# Minibinder replacements against bacterial ribonuclease P protein

The target is the protein component of bacterial ribonuclease P: MNPLKGNKKIDFLFEKGVRFSSEFVRCVFLKQETDELFYVVSVPKKSFPRAVDRNKIKRRLREILRKNDGVFKKNGFGWYMIIYTHSSFVDFDLLDKDVCSLFKK

The starting design is an 83-residue minibinder: NIIRAATSALLDEGLRLIKQIDALGPSDRERFARNANDIYYVIYVMDDNDGDDRDFLMEMLRRAKRHVRILRRLLVDAKRANQ

Modelled complex:
């Protein structure tokens, strides 16, 4: 799992990416000529003012992304942004299931 | 900072508008995903930048105003379509 870095890449991702959503997250994906997955996770300060809370959610999301990289590889290789859009904590197993449902019809 | 506070208020309204659009159903959530992402983009960039660069802050305020104005219109239109 590789971190996505660079403000210009993230700007381009938001502008051109294909969008997915589930109950607790939104996802933006931009296909790249690569065989790797690049991720950035976002937890809004407006939803979680304390850094400890945001870091807990980010850590859980990164763990879920590593665990389920096969689901993401099947969708496509390139750049992914995962945005936590819920206003409270979600149980790990529920969040895991929700993220894995992003690419279903 | 007055600019940052004004932008924050617009982003709060943006998030409320997104929740109302999402509540109309999965079709409207999908249809207006770009407009929701525009709000989340400004939130992400503002969260990543704690500085007081006036040009940056004014640009983010301008974007937030535009995105909220569009979301207000989309919500009105989506509610009419559901009547």
């Amino acid at each position: 799992m590789n971190p996505l870095k660079g403000n210009k890449k993230i700007d381009f991702l938001f502008e051109k990416g294909v969008r997915f959503s589930s109950e607790f997250v939104r996802c933006v994906f931009l296909k790249q000529e690569t065989d790797e997955l690049f991720y950035v996770v976002s937890v809004p300060k407006k939803s979680f003012p304390r850094a400890v809370d945001r870091n807990k959610i980010k850590r859980r999301l990164r763990e879920i992304l590593r665990k389920n990289d096969g689901v993401f590889k099947k969708n496509g290789f390139g750049w992914y942004m995962i945005i936590y859009t819920h206003s409270s904590f979600v149980d790990f197993d529920l969040l895991d299931k929700d993220v894995c449902s992003l690419f279903k019809k | 900072n007055i600019i940052r506070a004004a932008t924050s208020a617009l982003l709060d309204e943006g998030l409320r508008l997104i929740k109302q659009i999402d509540a109309l159903g999965p079709s409207d959530r999908e249809r207006f995903a770009r407009n929701a992402n525009d709000i989340y983009y400004v939130i992400y960039v503002m969260d990543d930048n704690d500085g007081d660069d006036r040009d940056f802050l004014m640009e983010m305020l301008r974007r937030a105003k535009r995105h909220v104005r569009i979301l207000r219109r989309l919500l009105v239109d989506a509610k009419r379509a559901n009547q």

The binder's second helix lies across a target surface formed by helix residues I10, D11 and F14 and strand residues including R19, R26, V40, M81 and I83. This surface combines hydrophobic patches with exposed charges. Beside it runs the target loop P44–K45–K46, whose K46 meets the binder's first helix.

All structures and outcomes here are computed predictions, not measurements. Each candidate is made from the incumbent, the best design so far, and compared with it.

## D22E/A33D/V42I

Binder D22 forms a salt bridge with target R26, binder A33 rests against target R19, and binder V42 has no regular partner. Against the incumbent, this candidate likely ties on binding, and it is set aside.

Binder E22 keeps the bridge and D33 adds another to target R26, while binder R29 loses its hydrogen bond to target S21. An extra charge pair apparently need not bring a net gain.

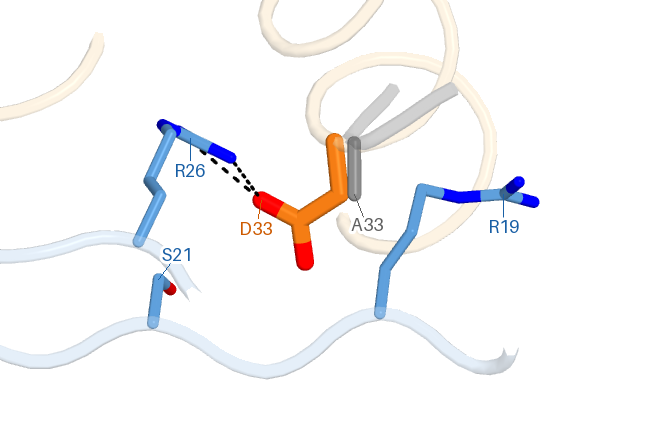
A33D is shown with the old side chain in gray, the new one in orange, and target R19, S21 and R26 in blue. Dashes in these pictures mark polar contacts in a single prediction; only those that persist from model to model count as bonds in the text.

## L15F/R29E/A33S

Binder L15 and A33 touch target K46 and R19 respectively, while binder R29 hydrogen-bonds to target S21 and the S22 backbone. By the model's reckoning, the candidate is a far weaker binder than the incumbent.

The new E29 holds no lasting contact, and F15 and S33 only graze the target. Salt bridges gained elsewhere seem unable to make up for these losses.

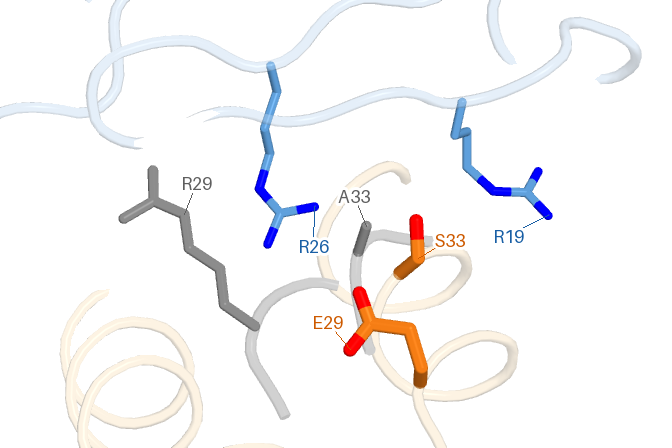
R29E/A33S is shown with target R19 and R26, the old binder laid onto the new pose.

## D12E/K19I/Y41H/D47Q

Binder D12 pairs with target K46, and binder K19 has no steady partner. Binder Y41 contacts target D11 and F14, while binder D47 hydrogen-bonds with target K45. Predicted binding is much weaker than the incumbent's.

The new E12 and H41 keep their predecessors' contacts, and Q47 bonds to the backbone of target V43 and K45. The contacts do not explain so large a drop.

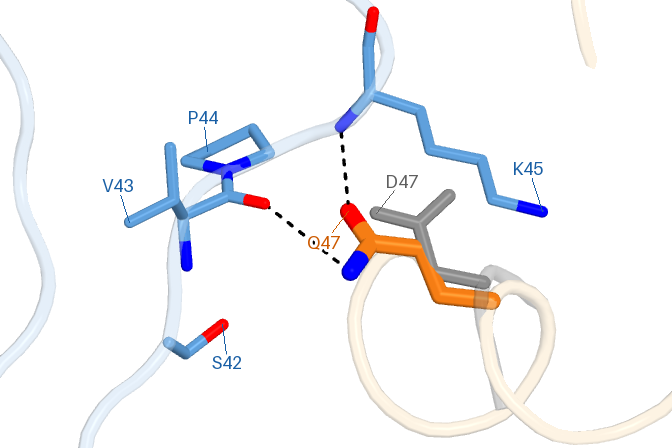
D47Q is shown with target S42, V43, P44 and K45.

## L15D/K19S/D47Y

Binder L15 and D47 hold the target loop at K46 and K45, while binder K19 is unengaged. Scoring these replacements suggests far poorer binding.

The pose shifts, with the new Y47 lying against target S42, V43, P44 and I83. Binder D15 pairs with target R26, which binder S19 skims and D22 leaves for target R19. Binder S8 and L11 lose hold of target K46. The added bulk and relocated charge may draw the first helix off the loop.

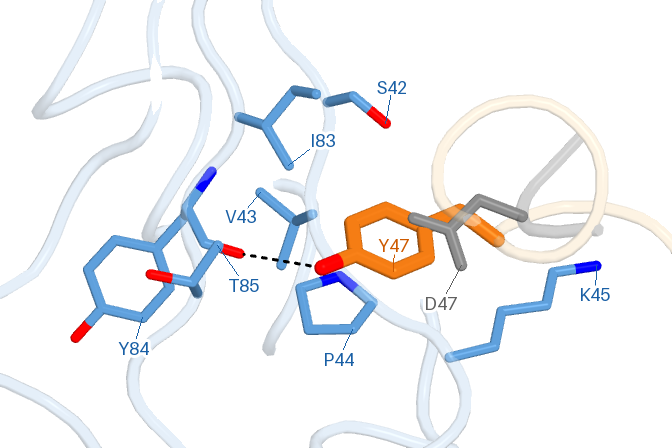
D47Y is shown with target S42 to K45 and I83 to T85, the old binder laid onto the new pose.

## A33G/N37T/I43V/I70N

In the binder's second helix, A33 touches target R19, N37 touches target F14 and R19, and I43 touches target P44 and K46. Binder I70, in the third helix, has no steady contact. Against the incumbent, this candidate likely wins on binding, and all four replacements carry forward.

The new T37 nestles among target F14, R19, R26 and V28 and hydrogen-bonds to that R19, while binder V43 keeps target P44. Binder R29 and A36 now rest against target R26, and binder Y41 reaches target I10. Threonine's methyl and hydroxyl plausibly suit this mixed surface, and glycine may let the helix settle closer, though no replacement is tested alone.

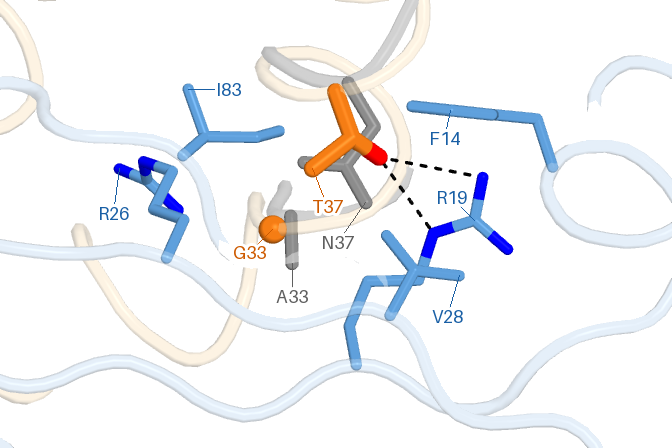
N37T/A33G is shown with target F14, R19, R26, V28 and I83.

## D22T/R29Q/Y40L/R63H

Binder D22 and R63 form salt bridges with target R26 and D11 respectively. Binder R29 bonds to the backbone of target S22 and V25, and binder Y40 covers target R26, P44, I83 and T85. The model rates this candidate a much weaker binder than the incumbent.

The new T22, Q29 and H63 all disengage, and L40 reaches only target R26 and I83. Lost polar anchors and reduced packing probably add up.

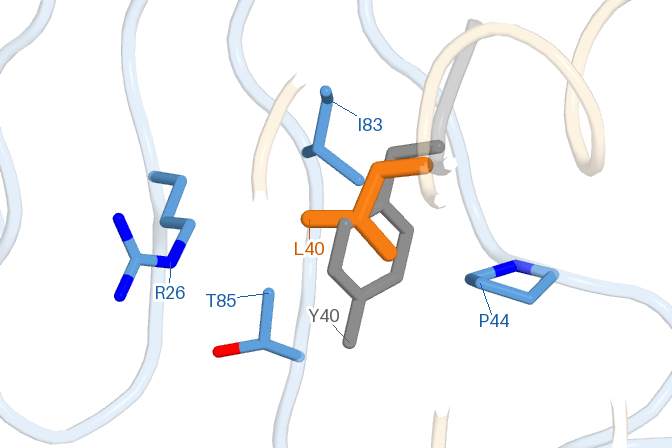
Y40L is shown with target R26, P44, I83 and T85.

## S8N/L15K/V43A/R63E

Binder S8 and L15 contact target K46, binder V43 touches target P44, and binder R63 pairs with target D11. Computed binding falls far below the incumbent's.

The binder cannot be placed reliably, so its new contacts are unknown. Repulsion is a possible cause, since the old pose would put lysine near target K46 and glutamate near target D11.

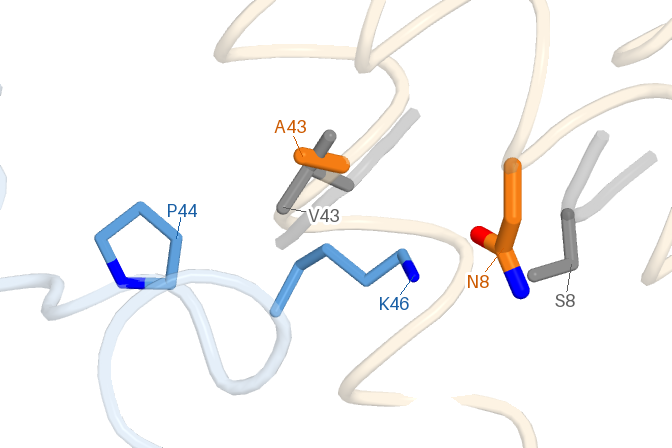
S8N/V43A is shown with target P44 and K46.

## L11V/R29K/Y41K/R63K

Binder L11 touches target K46, and binder R29 bonds to the target backbone. Binder Y41 lies against target I10, D11 and F14, and binder R63 pairs with the same D11. Scoring suggests poorer binding.

The new V11 keeps its contact, but K29 and K63 lose theirs. Binder K41 bridges to target D11 and still touches F14, but no longer I10. Charge alone seems not to replace an aromatic face or arginine's reach in this combination.

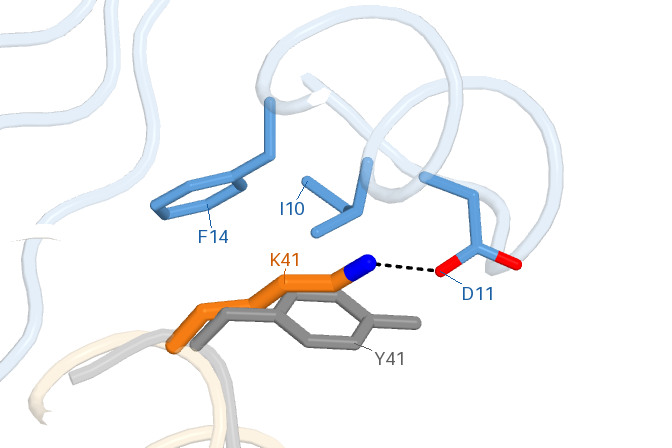
Y41K is shown with target I10, D11 and F14.

## R34Q/D38N/Y41F

Binder R34 bonds to the target E15 backbone and leans on target R19, which binder D38 brushes. Binder Y41 hydrogen-bonds to target D11. Against the incumbent, this candidate likely loses on binding.

The new Q34 bonds to target R19 and the F14 backbone, while binder N38 stays peripheral. Binder F41 keeps the ring contacts but cannot hydrogen-bond to target D11, so the missing hydroxyl may contribute.

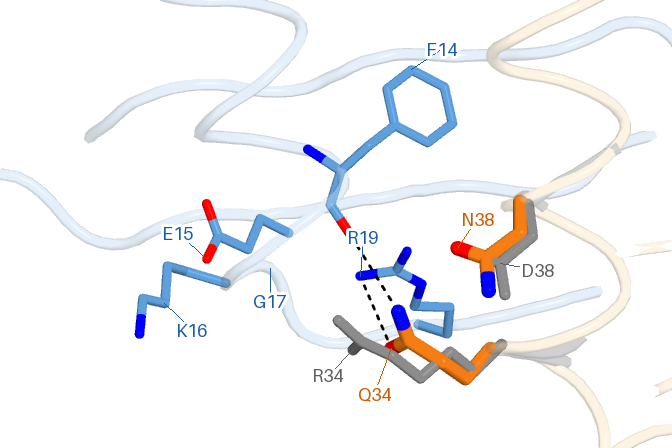
R34Q/D38N is shown with target F14, E15, K16, G17 and R19.

## I18T/R29F/D47L/R63M

Binder I18 only skims target R26, whereas binder R29, D47 and R63 make polar contacts around target S22, K45 and D11 respectively. By the model's reckoning, the candidate binds far more weakly than the incumbent.

No dependable arrangement emerges. Hydrophobic side chains cannot reproduce those side-chain hydrogen bonds and charge pairing, which may account for the loss.

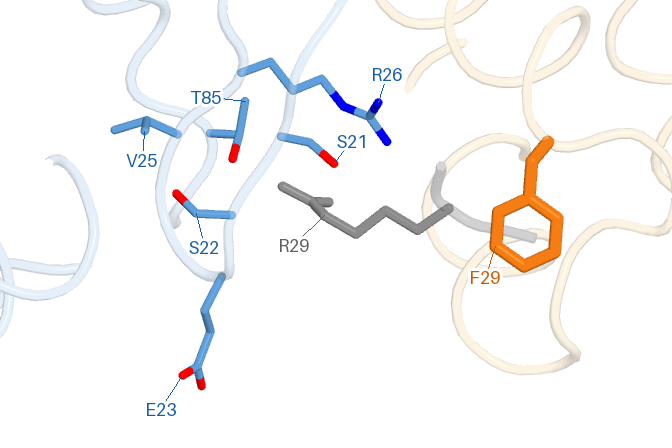
R29F is shown with target S21, S22, E23, V25, R26 and T85, the variant laid onto the earlier pose.

## S8Y/Y44M/R63A

Binder S8 bonds to target K46, binder Y44 sits among target I10, V40, S42 and M81, and binder R63 pairs with target D11. Binding is predicted to be much weaker than the incumbent's.

The modelled placement is too uncertain to read contacts from. Crowding at the loop, removal of a ring from the hydrophobic patch and loss of the salt bridge could all contribute.

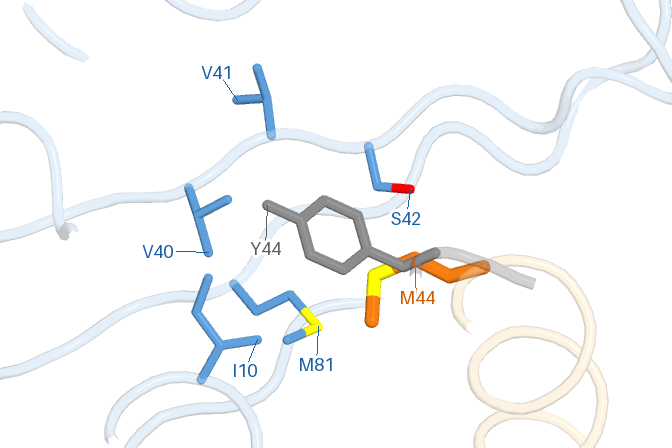
Y44M is shown with target I10, V40, V41, S42 and M81.

## D22E/R29E/T37D/Y44F

Binder D22, R29 and T37 all contact target R26, with the threonine also reaching target F14, R19 and V28. Binder Y44 covers the patch around target M81. Scoring points to far poorer binding.

The new D37 bridges to target R19 and R26 but loses V28. Binder E22 makes only a glancing contact and E29 disengages, while F44 preserves its packing. The new bridges apparently cannot offset what is lost nearby.

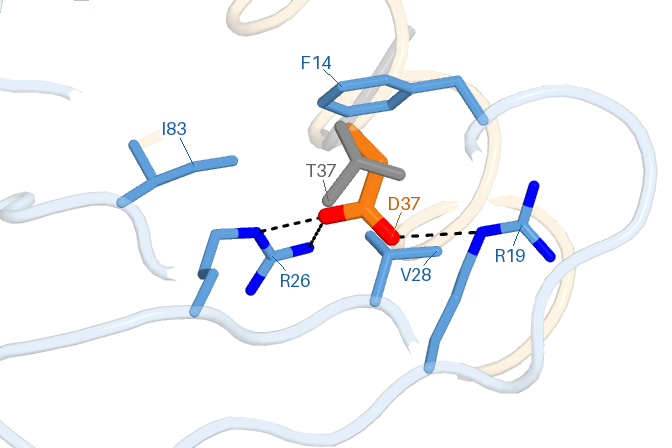
T37D is shown with target F14, R19, R26, V28 and I83.

## D28A/R29K/V76A

Binder D28 and V76 have no regular partners, while binder R29 bonds to the backbone of target S22 and V25 and lies along R26. Against the incumbent, this candidate likely ties, and it is not adopted.

Here the new K29 retains the bond to target S22 and the contact with R26. Lysine thus seems an adequate substitute when the rest of the interface is intact.

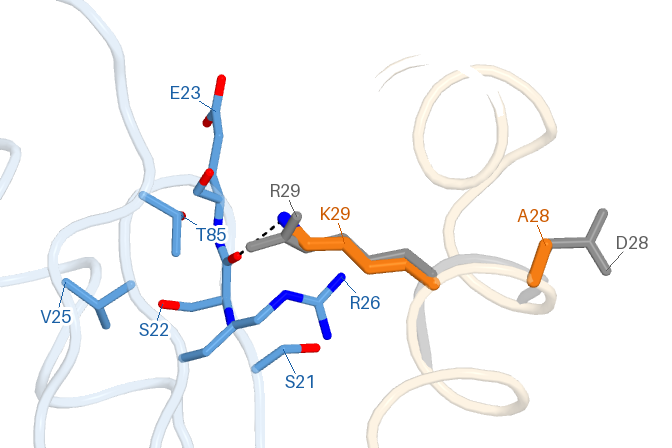
R29K/D28A is shown with target S21, S22, E23, V25, R26 and T85.

## D12N/V43I/Y44F/D47K

Binder D12, V43 and D47 meet target K46, P44 and K45 respectively, and binder Y44 occupies the hydrophobic patch. The model makes this candidate a far weaker binder than the incumbent.

It yields no trustworthy pose. Removing two acids and adding a lysine beside the target's two loop lysines is a plausible cause.

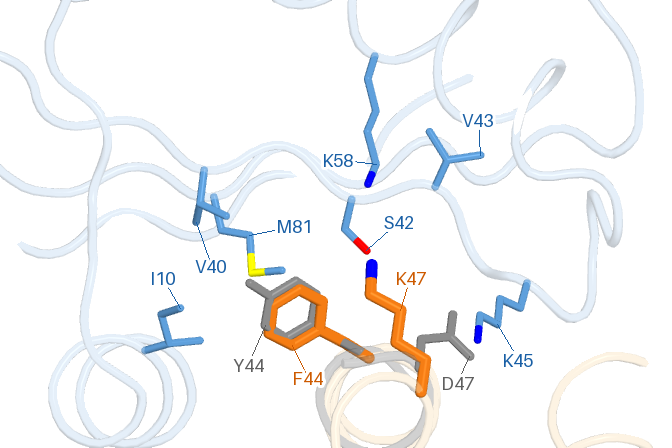
Y44F/D47K is shown with target I10, V40, S42, V43, K45, K58 and M81.

## T7V/A9P/D48Q/D50P

Binder D48 grazes target N7, while binder T7, A9 and D50 make no lasting contacts in the incumbent. Predicted binding is on par with that of the incumbent, which stays.

None of the new residues engages the target steadily, which may be why even two prolines are tolerated.

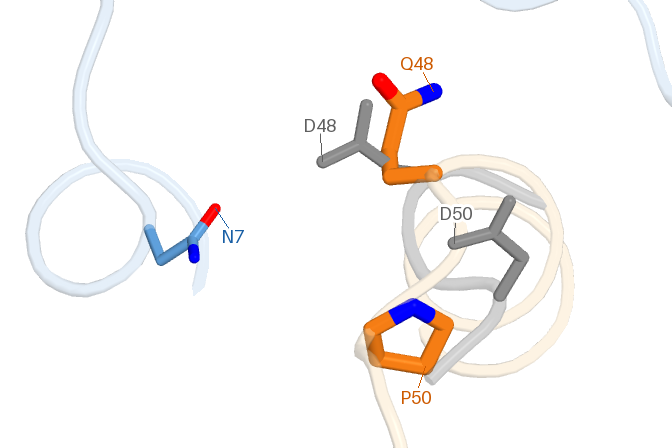
D48Q/D50P is shown with target N7.

## G33A/T37D/D48Q

Binder G33 and D48 contact the target only lightly, whereas binder T37 fits among target F14, R19, R26 and V28. Scoring suggests poorer binding.

The new A33 remains marginal and Q48 is unengaged. Binder D37 again bridges both target arginines and loses target V28, while binder R29 and A36 stop packing against target R26. This spot appears to favor close fit over added charge.

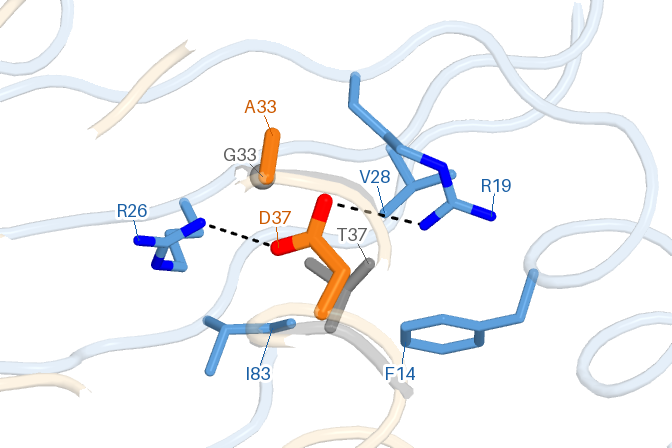
T37D/G33A is shown with target F14, R19, R26, V28 and I83.

## N35Q/D48Q/L74A

Binder N35, in the second helix, and L74, in the third, have no steady partners, and binder D48 brushes target N7. Against the incumbent, this candidate likely wins on binding, and all three replacements carry forward.

None of the new side chains holds a target contact, so the contacts leave the gain unexplained. D48Q also appears in a tie and a loss and cannot be credited alone.

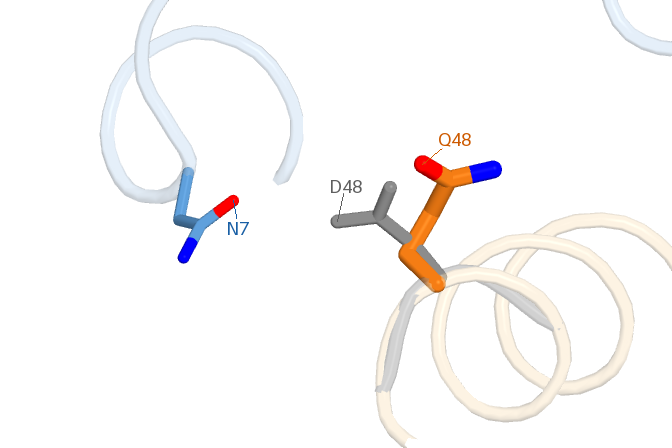
D48Q is shown with target N7.

## E30D/D38E/D47P

Binder E30 and D38 skim target S21 and R19 respectively, while binder D47 hydrogen-bonds with target K45, partly through its own backbone. By the model's reckoning, the candidate is a much weaker binder than the incumbent.

Its position on the target is unresolved. Proline lacks both a carboxylate and a backbone NH, so it may break the hold on the loop and distort the helix end.

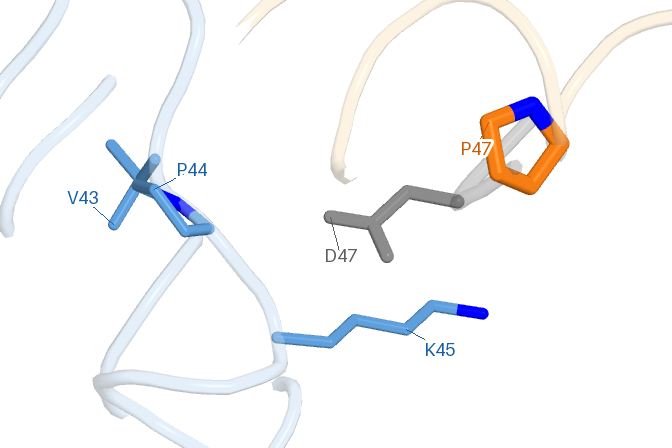
D47P is shown with target V43, P44 and K45, the variant laid onto the earlier pose.

## A33G/N35Q/N37T/I43V/D48Q/I70N/L74A

The best design overall combines these replacements: NIIRAATSALLDEGLRLIKQIDALGPSDRERFGRQATDIYYVVYVMDQNDGDDRDFLMEMLRRAKRHVRNLRRALVDAKRANQ

It is predicted to bind far better than the starting design, and its interface is modelled with confidence.

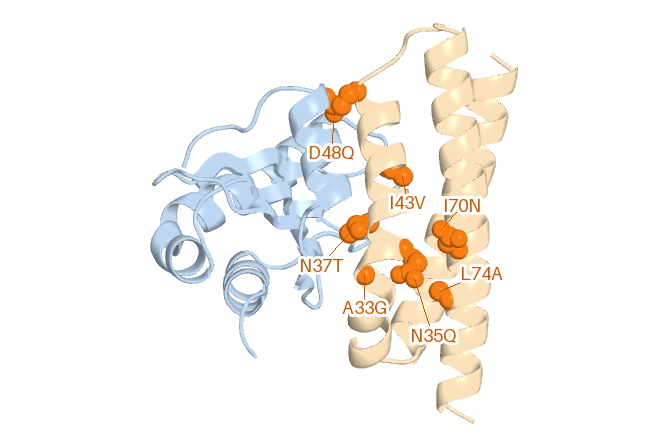
The final complex has the target in pale blue, the binder in pale orange, and side chains that differ from the start as orange spheres.

## What this target wants from a binder

The predictions favor a second helix that presents tyrosines at binder positions 40, 41 and 44 to the hydrophobic surface around target I10, F14, V40, M81 and I83, with binder Y41 also bonding to target D11. They favor the compact binder set G33, T37 and V43, in which threonine supplies both packing and a hydrogen bond.

Polar anchors surround this core. Binder S8, D12 and D47 hold the target's K45–K46 loop, supported by nonpolar binder L11 and L15. Binder D22 pairs with target R26, and binder R63 with target D11. Binder position 29 appears to need a long, positive hydrogen-bond donor that reaches the target backbone.

Every candidate replacing binder Y40, Y41, Y44, D47 or R63 is predicted to bind worse, as are both carrying T37D. The predictions also discourage added positive charge near the target's loop lysines and trading close packing for extra salt bridges. Because replacements always come in groups, each single-position preference remains an inference.